# Editing a minibinder against a Sphingobacterium carboxypeptidase-like regulatory domain-containing protein

The target is a carboxypeptidase-like regulatory domain-containing protein from an unclassified Sphingobacterium.

Target sequence, possibly a single domain: MITPITKTVGKGLLLFSLMSMSAPVALAQSQIKISGKVSSSTGEPLAGVTVQIKGVKNGTVTDGAGNYQILARDIDVLIFSLVGKEKAEVQVNKKDHINLVLQESSSLIDEVVVVGYGTQKKK

Starting binder: SKLEKLKKIMKVMEEMQEQYEYFMEALEFKLEEGDEDFDAEKMMKNFSKNMASYLEEKLEEILSQ

Structure prediction before any mutation:
């Protein structure tokens, strides 16, 4: 009397496999493991920095030594943010090791100005 | 003035809310990904300490004028 549940799980797995097969040629871009260290302007490692890929739900957080690892494509843009620091955007561009220094945010400045690859990204 | 100080405090709160959203999205992704090797409790404690320290620093700066 256990047949209905087993059948449902099996169908879900088969559909997932078929979708994977139909996409390999169109998505032949490989992700690379990018690692690095985020530090303050005084050279201290910054823990708890959020590292996200622009435009997708994918991210990680730096550890107590300021280190992070994230899987991304060479065309992706990484966004680094921490409260009280200027937000930074960095294009991967075939780099597998990206170290970054986050600058202090001025308490009187309301805007974050980030210049990475492509100068049109402010709007 | 007291109104200017209030506006500055409100901007600090807005910044903290934005950071909370970024942090929660990244944490949620790591949990969905199945990377349970990450110590989520430790990261949440660190995040809370960072936010409390930032708020305290900014309030002292704003209210000391």
């Amino acid at each position: 009397m256990i047949t209905p549940i087993t059948k449902t799980v099996g169908k879900g797995l088969l559909l997932f496999s078929l979708m994977s097969m139909s996409a390999p040629v169109a998505l032949a871009q490989s992700q690379i493991k990018i690692s690095g260290k985020v530090s303050s302007s005084t050279g201290e490692p910054l823990a708890g920095v959020t590292v996200q890929i622009k435009g997708v739900k994918n991210g990680t957080v730096t550890d107590g030594a300021g280190n992070y690892q994230i899987l991304a494509r060479d065309i992706d843009v990484l966004i680094f943010s921490l409260v009280g620091k200027e937000k930074a955007e960095v294009q991967v561009n075939k780099k597998d090791h990206i170290n970054l220094v986050l600058q202090e945010s001025s308490s009187l400045i309301d805007e974050v100005v980030v210049v990475g690859y492509g100068t049109q990204k402010k709007k | 003035s007291k109104l200017e100080k209030l506006k500055k405090i409100m901007k600090v709160m807005e910044e903290m809310q934005e950071q909370y959203e970024y942090f929660m999205e990244a944490l949620e992704f790591k949990l969905e990904e199945g990377d349970e090797d990450f110590d989520a409790e430790k990261m949440m404690k660190n995040f809370s300490k960072n936010m409390a320290s930032y708020l305290e620093e900014k309030l002292e700066e704003i209210l000391s004028q």

All structures and binding effects described here are computed predictions, not laboratory measurements.

## Trial 1: A26L

A26L, in the binder's first helix, is computed to be unfavorable. Ala26 rests against the target's strand residues Gly59 and Thr60, whereas the leucine variant cannot be placed reliably. Glycine lets a helix come close, so leucine may be too long for the gap. Ala26 stays.

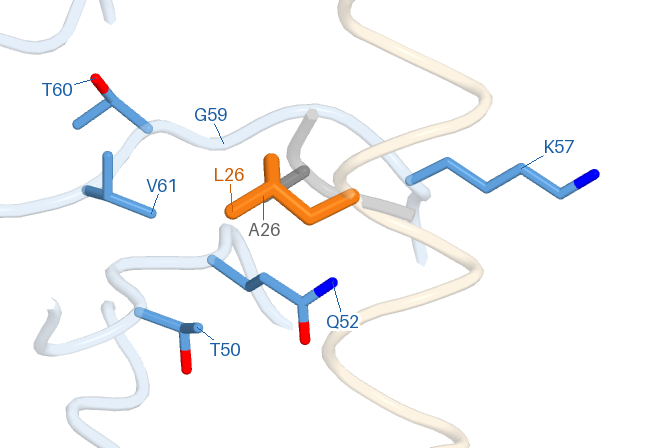
A26L near target Gly59 and Thr60, with the old side chain gray, the new one orange and target residues blue. These views use one predicted model apiece and draw its polar contacts as dashes; the discussion ignores those that don't recur across predictions.

## Trial 2: A26S

A26S is also computed to be unfavorable and is dropped. Serine is close to alanine in size, yet the binding mode again becomes uncertain. Bulk is therefore unlikely to be the only issue: a hydroxyl against target Gly59 and Thr60 may shed water without finding a hydrogen-bond partner.

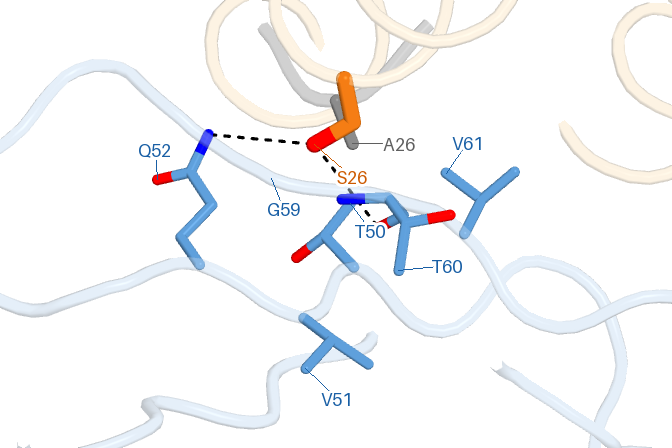
A26S with target Thr50, Gln52, Gly59 and Thr60.

## Trial 3: E25L

One position earlier, E25L is computed to be unfavorable. The binder's Glu25 hydrogen-bonds to target Gln52 and lies against target Lys57. Leucine's side chain can neither form that bond nor complement a positive charge, which may be why no dependable complex emerges. Glu25 is retained.

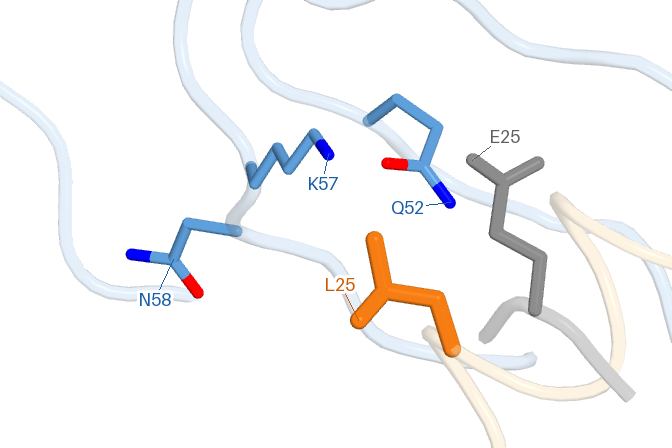
E25L beside target Gln52, Lys57 and Asn58.

## Trial 4: A26K

The computed effect of A26K is unfavorable, so alanine remains. Its close fit against target Gly59 and Thr60 gives way to an uncertain placement of the binder. Lysine plausibly combines the problems of leucine and serine, being both long and costly to bury.

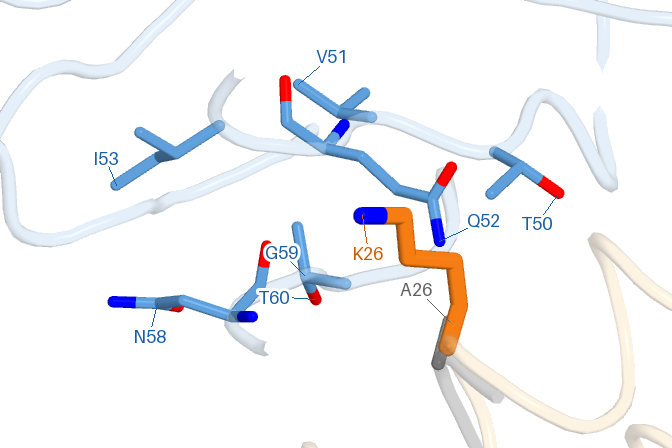
A26K laid onto the earlier design's pose, with target Thr50, Gln52, Gly59 and Thr60.

## Trial 5: N50G

In the second helix, N50G is computed to be unfavorable and is discarded. Asn50 only grazes target Ala47, Gly48, Leu82 and Val83, yet with glycine the prediction settles on no clear arrangement. Those light contacts may matter, or glycine's flexibility may weaken the helix.

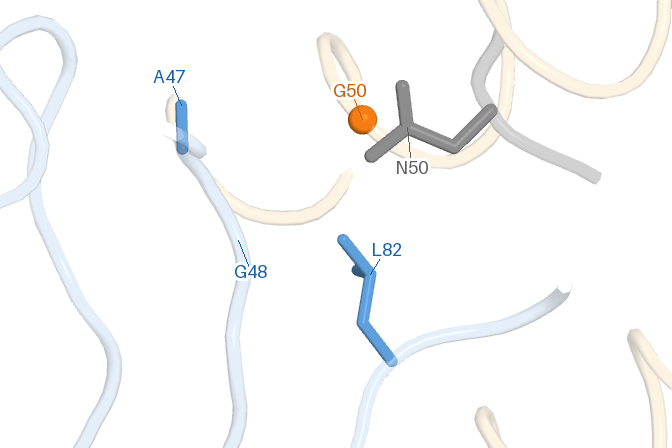
N50G near target Ala47, Gly48 and Leu82.

## Trial 6: E15K

E15K, a charge reversal in the first helix, is computed to be favorable and is carried forward. Glu15 has no consistent target contact, and Lys15 merely brushes target Val83. Elsewhere, binder Gln19 gains a hydrogen bond to the Val83 backbone, while binder Phe23 and Met43 lose their packing on target Val61 and Asp63, respectively. The benefit may come from that adjustment or from a better charge match with nearby target Asp110, although no salt bridge appears.

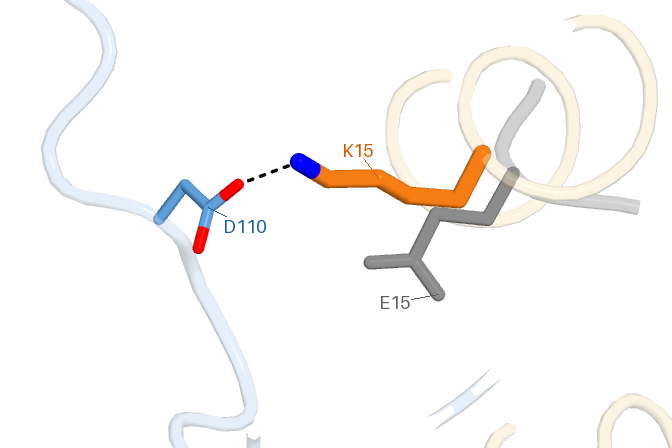
E15K with target Asp110.

## Trial 7: A26V

Added to E15K, A26V is computed to be strongly favorable and joins the best design so far. Val26 keeps alanine's contacts with target Gly59 and Thr60 and also reaches Thr50 and Gln52. Meanwhile, binder Gln19 loses a hydrogen bond to target Thr50, and binder Tyr22 loses its packing and backbone hydrogen bond with target Gln52.

The likely explanation is shape. Short, branched and nonpolar, valine seems to fill space that alanine leaves empty, without the reach of leucine or lysine or the polarity of serine.

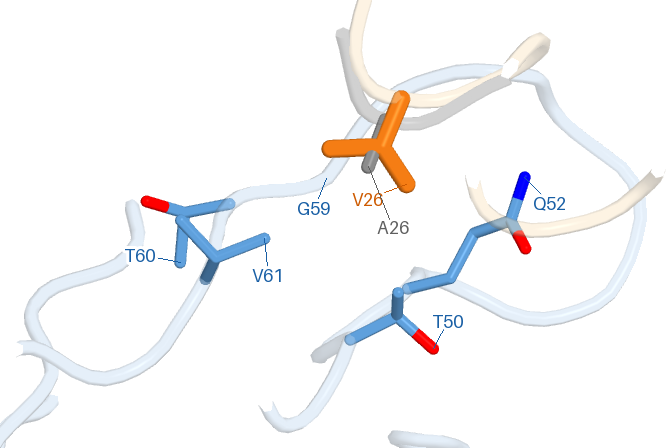
A26V among target Thr50, Gln52, Gly59 and Thr60.

## Trial 8: F29S

F29S, further along the first helix, is computed to be strongly unfavorable. Phe29 lies across target Lys57, Asn58 and Gly59, which serine hardly reaches. A new contact between binder Val12 and target Leu108 apparently cannot make up for losing the ring's broad surface. Phe29 stays.

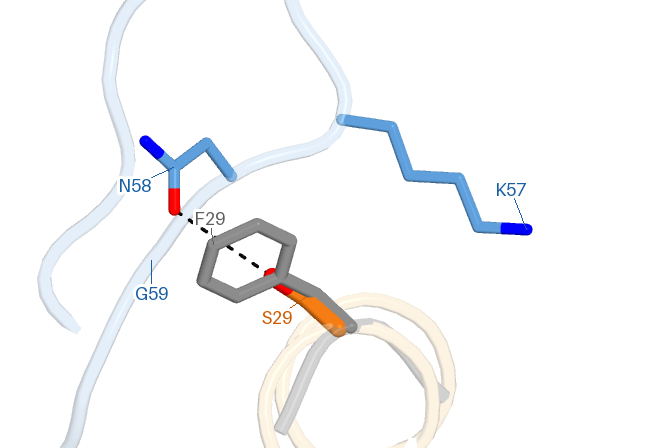
F29S facing target Lys57, Asn58 and Gly59.

## Trial 9: F29Y

At the same position, F29Y is computed to be roughly neutral and is not adopted. Tyrosine covers target Lys57, Asn58 and Gly59 just as phenylalanine does. Together with the serine result, this suggests that the ring does the work and the added hydroxyl contributes little.

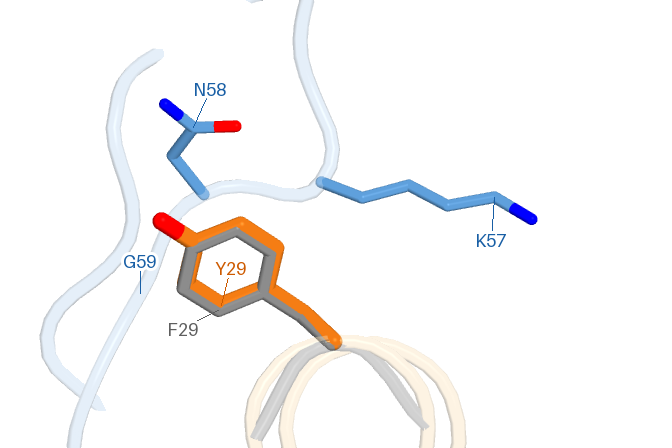
F29Y facing target Lys57, Asn58 and Gly59.

## Trial 10: E25K

Against the best design so far, E25K is computed to be unfavorable. Glu25's hydrogen bond to target Gln52 disappears, and lysine only skims that residue and target Lys57. Since leucine also does worse here, the position seems to prefer a hydrogen-bond acceptor, perhaps helped by negative charge. Glu25 is kept.

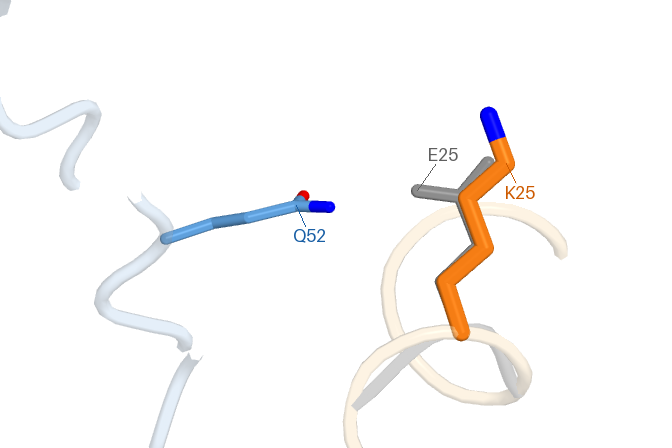
E25K beside target Gln52.

## Trial 11: Y22I

Y22I, in the first helix, is computed to be favorable and is kept alongside E15K and A26V. Tyr22 leans on target Lys87 and hydrogen-bonds to it, whereas Ile22 sits against target Thr50. Binder Glu25 regains its packing on target Lys57, and binder Gln19 loses a hydrogen bond to target Ser81. Compact nonpolar packing beside binder Val26 may be worth more than polar bonds that compete with water.

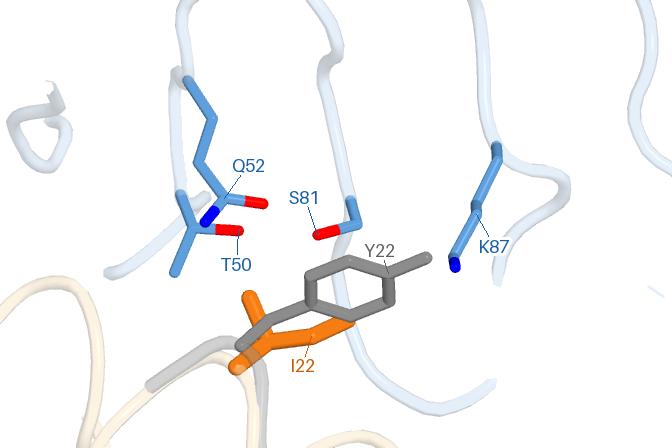
Y22I with target Thr50, Gln52, Ser81 and Lys87.

## Trial 12: N50F

The computed outcome of N50F is strongly unfavorable, and asparagine stays. By now, Asn50 hydrogen-bonds to the backbone of target Ala47 and rests on target Leu82. With phenylalanine, the binder has no trustworthy placement. Neither this ring nor glycine can supply that side-chain bond, and the ring may also crowd the target's loops.

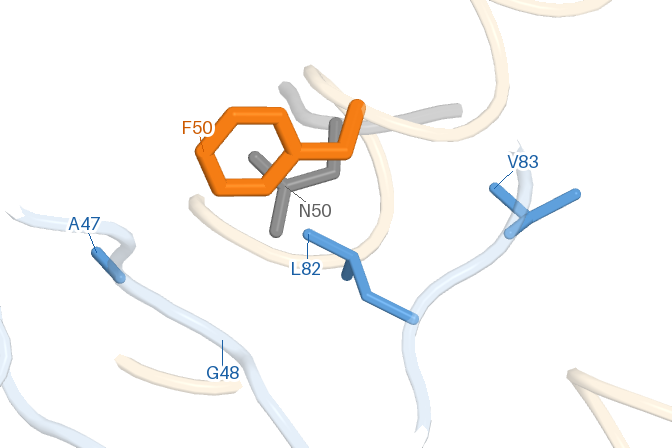
N50F near target Ala47, Gly48, Leu82 and Val83.

## Trial 13: E28M

E28M is computed to make little difference and is left out. Neither glutamate nor methionine keeps a steady hold on the target from this first-helix position, which probably explains why such different chemistry is tolerated.

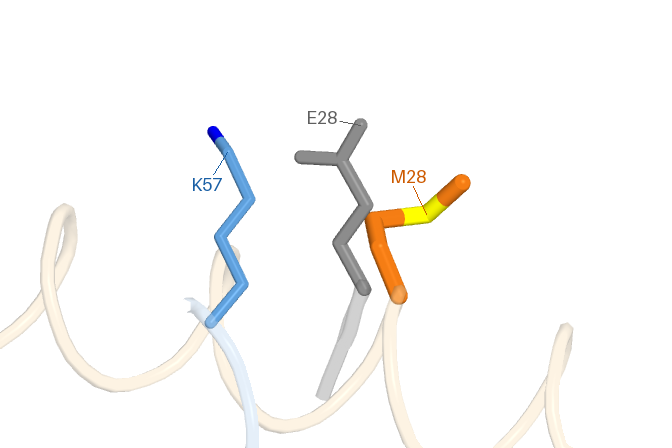
E28M with target Lys57.

## Trial 14: Y54D

On the second helix, Y54D is computed to be strongly unfavorable. Tyr54 covers target Val83 and Gly84, while aspartate contacts only Val83, and the binder shifts. Binder Gln19 loses its packing on target Leu82 and its bond to the Val83 backbone, and binder Ile22 moves from target Thr50 to Ser81.

Binder Glu18 gains a salt bridge with target Lys87, and binder Phe47 meets Val83, but these do not appear to compensate. Tyr54 probably helps seat the binder on this loop, and it is retained.

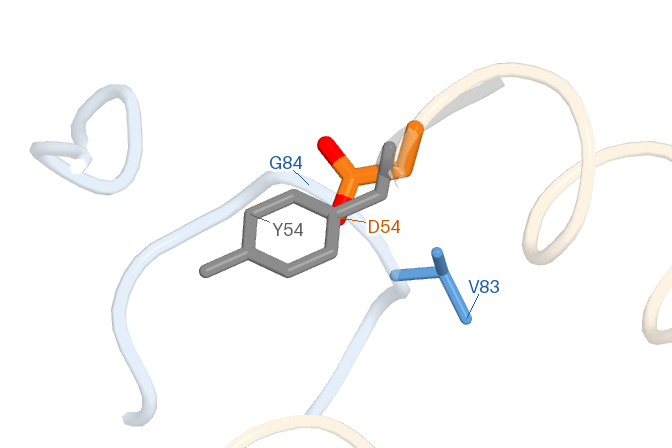
Y54D near target Val83 and Gly84, with the old binder laid onto the new pose.

## Trial 15: M51K

M51K, also on the second helix, is computed to be unfavorable and is set aside. Met51 presses against target Val83, but lysine makes only glancing contact. Both side chains are long and flexible, so the difference is probably lysine's charged tip, which prefers water to a nonpolar valine.

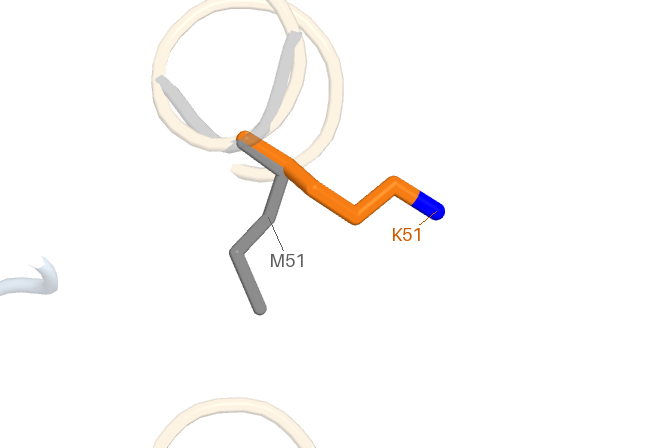
M51K with the old binder laid onto the new pose and no target residue close enough to draw.

## Trial 16: K15Y

K15Y is computed to be strongly unfavorable, leaving Lys15 in place. Where lysine just brushes target Val83, tyrosine hydrogen-bonds to the backbone of target Gly84. However, binder Gln19 loses its packing on target Leu82 and its bond to the Val83 backbone, and binder Asn50 loses its bond to target Ala47. Accommodating the ring seems to cost more than its new bond provides.

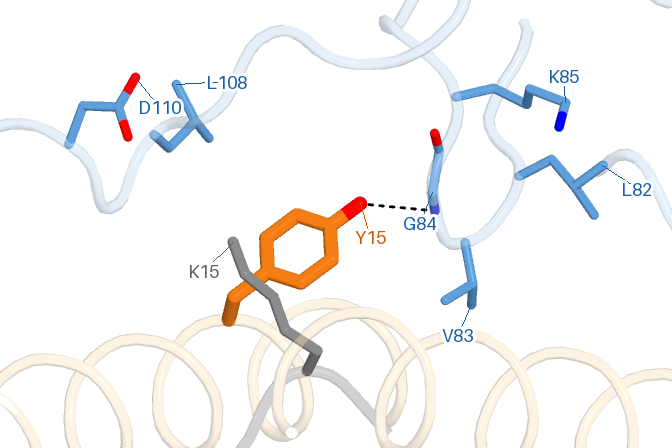
K15Y with target Leu82, Val83, Gly84 and Asp110.

## The final design: E15K, Y22I and A26V

The overall best design combines these three edits. Relative to the start, it is computed to be strongly favorable, and its interface is predicted with confidence.

Final binder: SKLEKLKKIMKVMEKMQEQYEIFMEVLEFKLEEGDEDFDAEKMMKNFSKNMASYLEEKLEEILSQ

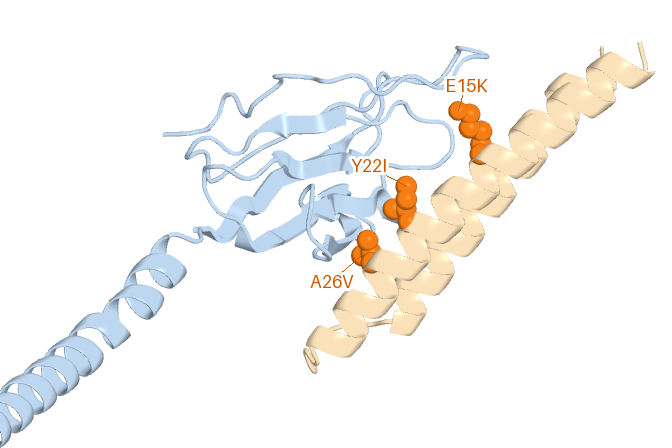
The final complex, with the target pale blue, the binder pale orange and the E15K, Y22I and A26V side chains as orange spheres.

## What this target wants from a binder

On the binder's first helix, the predictions favor compact, branched nonpolar residues against the target's strands: Ile22 on Thr50, and Val26 on Thr50, Gln52, Gly59 and Thr60. They also favor an aromatic ring at position 29 over target Lys57 and Asn58, and Glu25 as a partner for target Gln52.

Around target Val83, the preference is for broad nonpolar surface from binder Met51 and Tyr54. The amides of binder Gln19 and Asn50 bond to the target backbone at Val83 and Ala47, respectively, though Gln19 itself is never edited. Lysine is the best of the residues tried at position 15, despite minimal contact.

The predictions argue against long or polar side chains at binder position 26, losing the ring at 29, replacing Glu25 or Asn50 with residues that cannot keep their hydrogen bonds, and putting charge at 51 or 54. They also disfavor tyrosine at 15, whose new hydrogen bond comes with the loss of existing ones.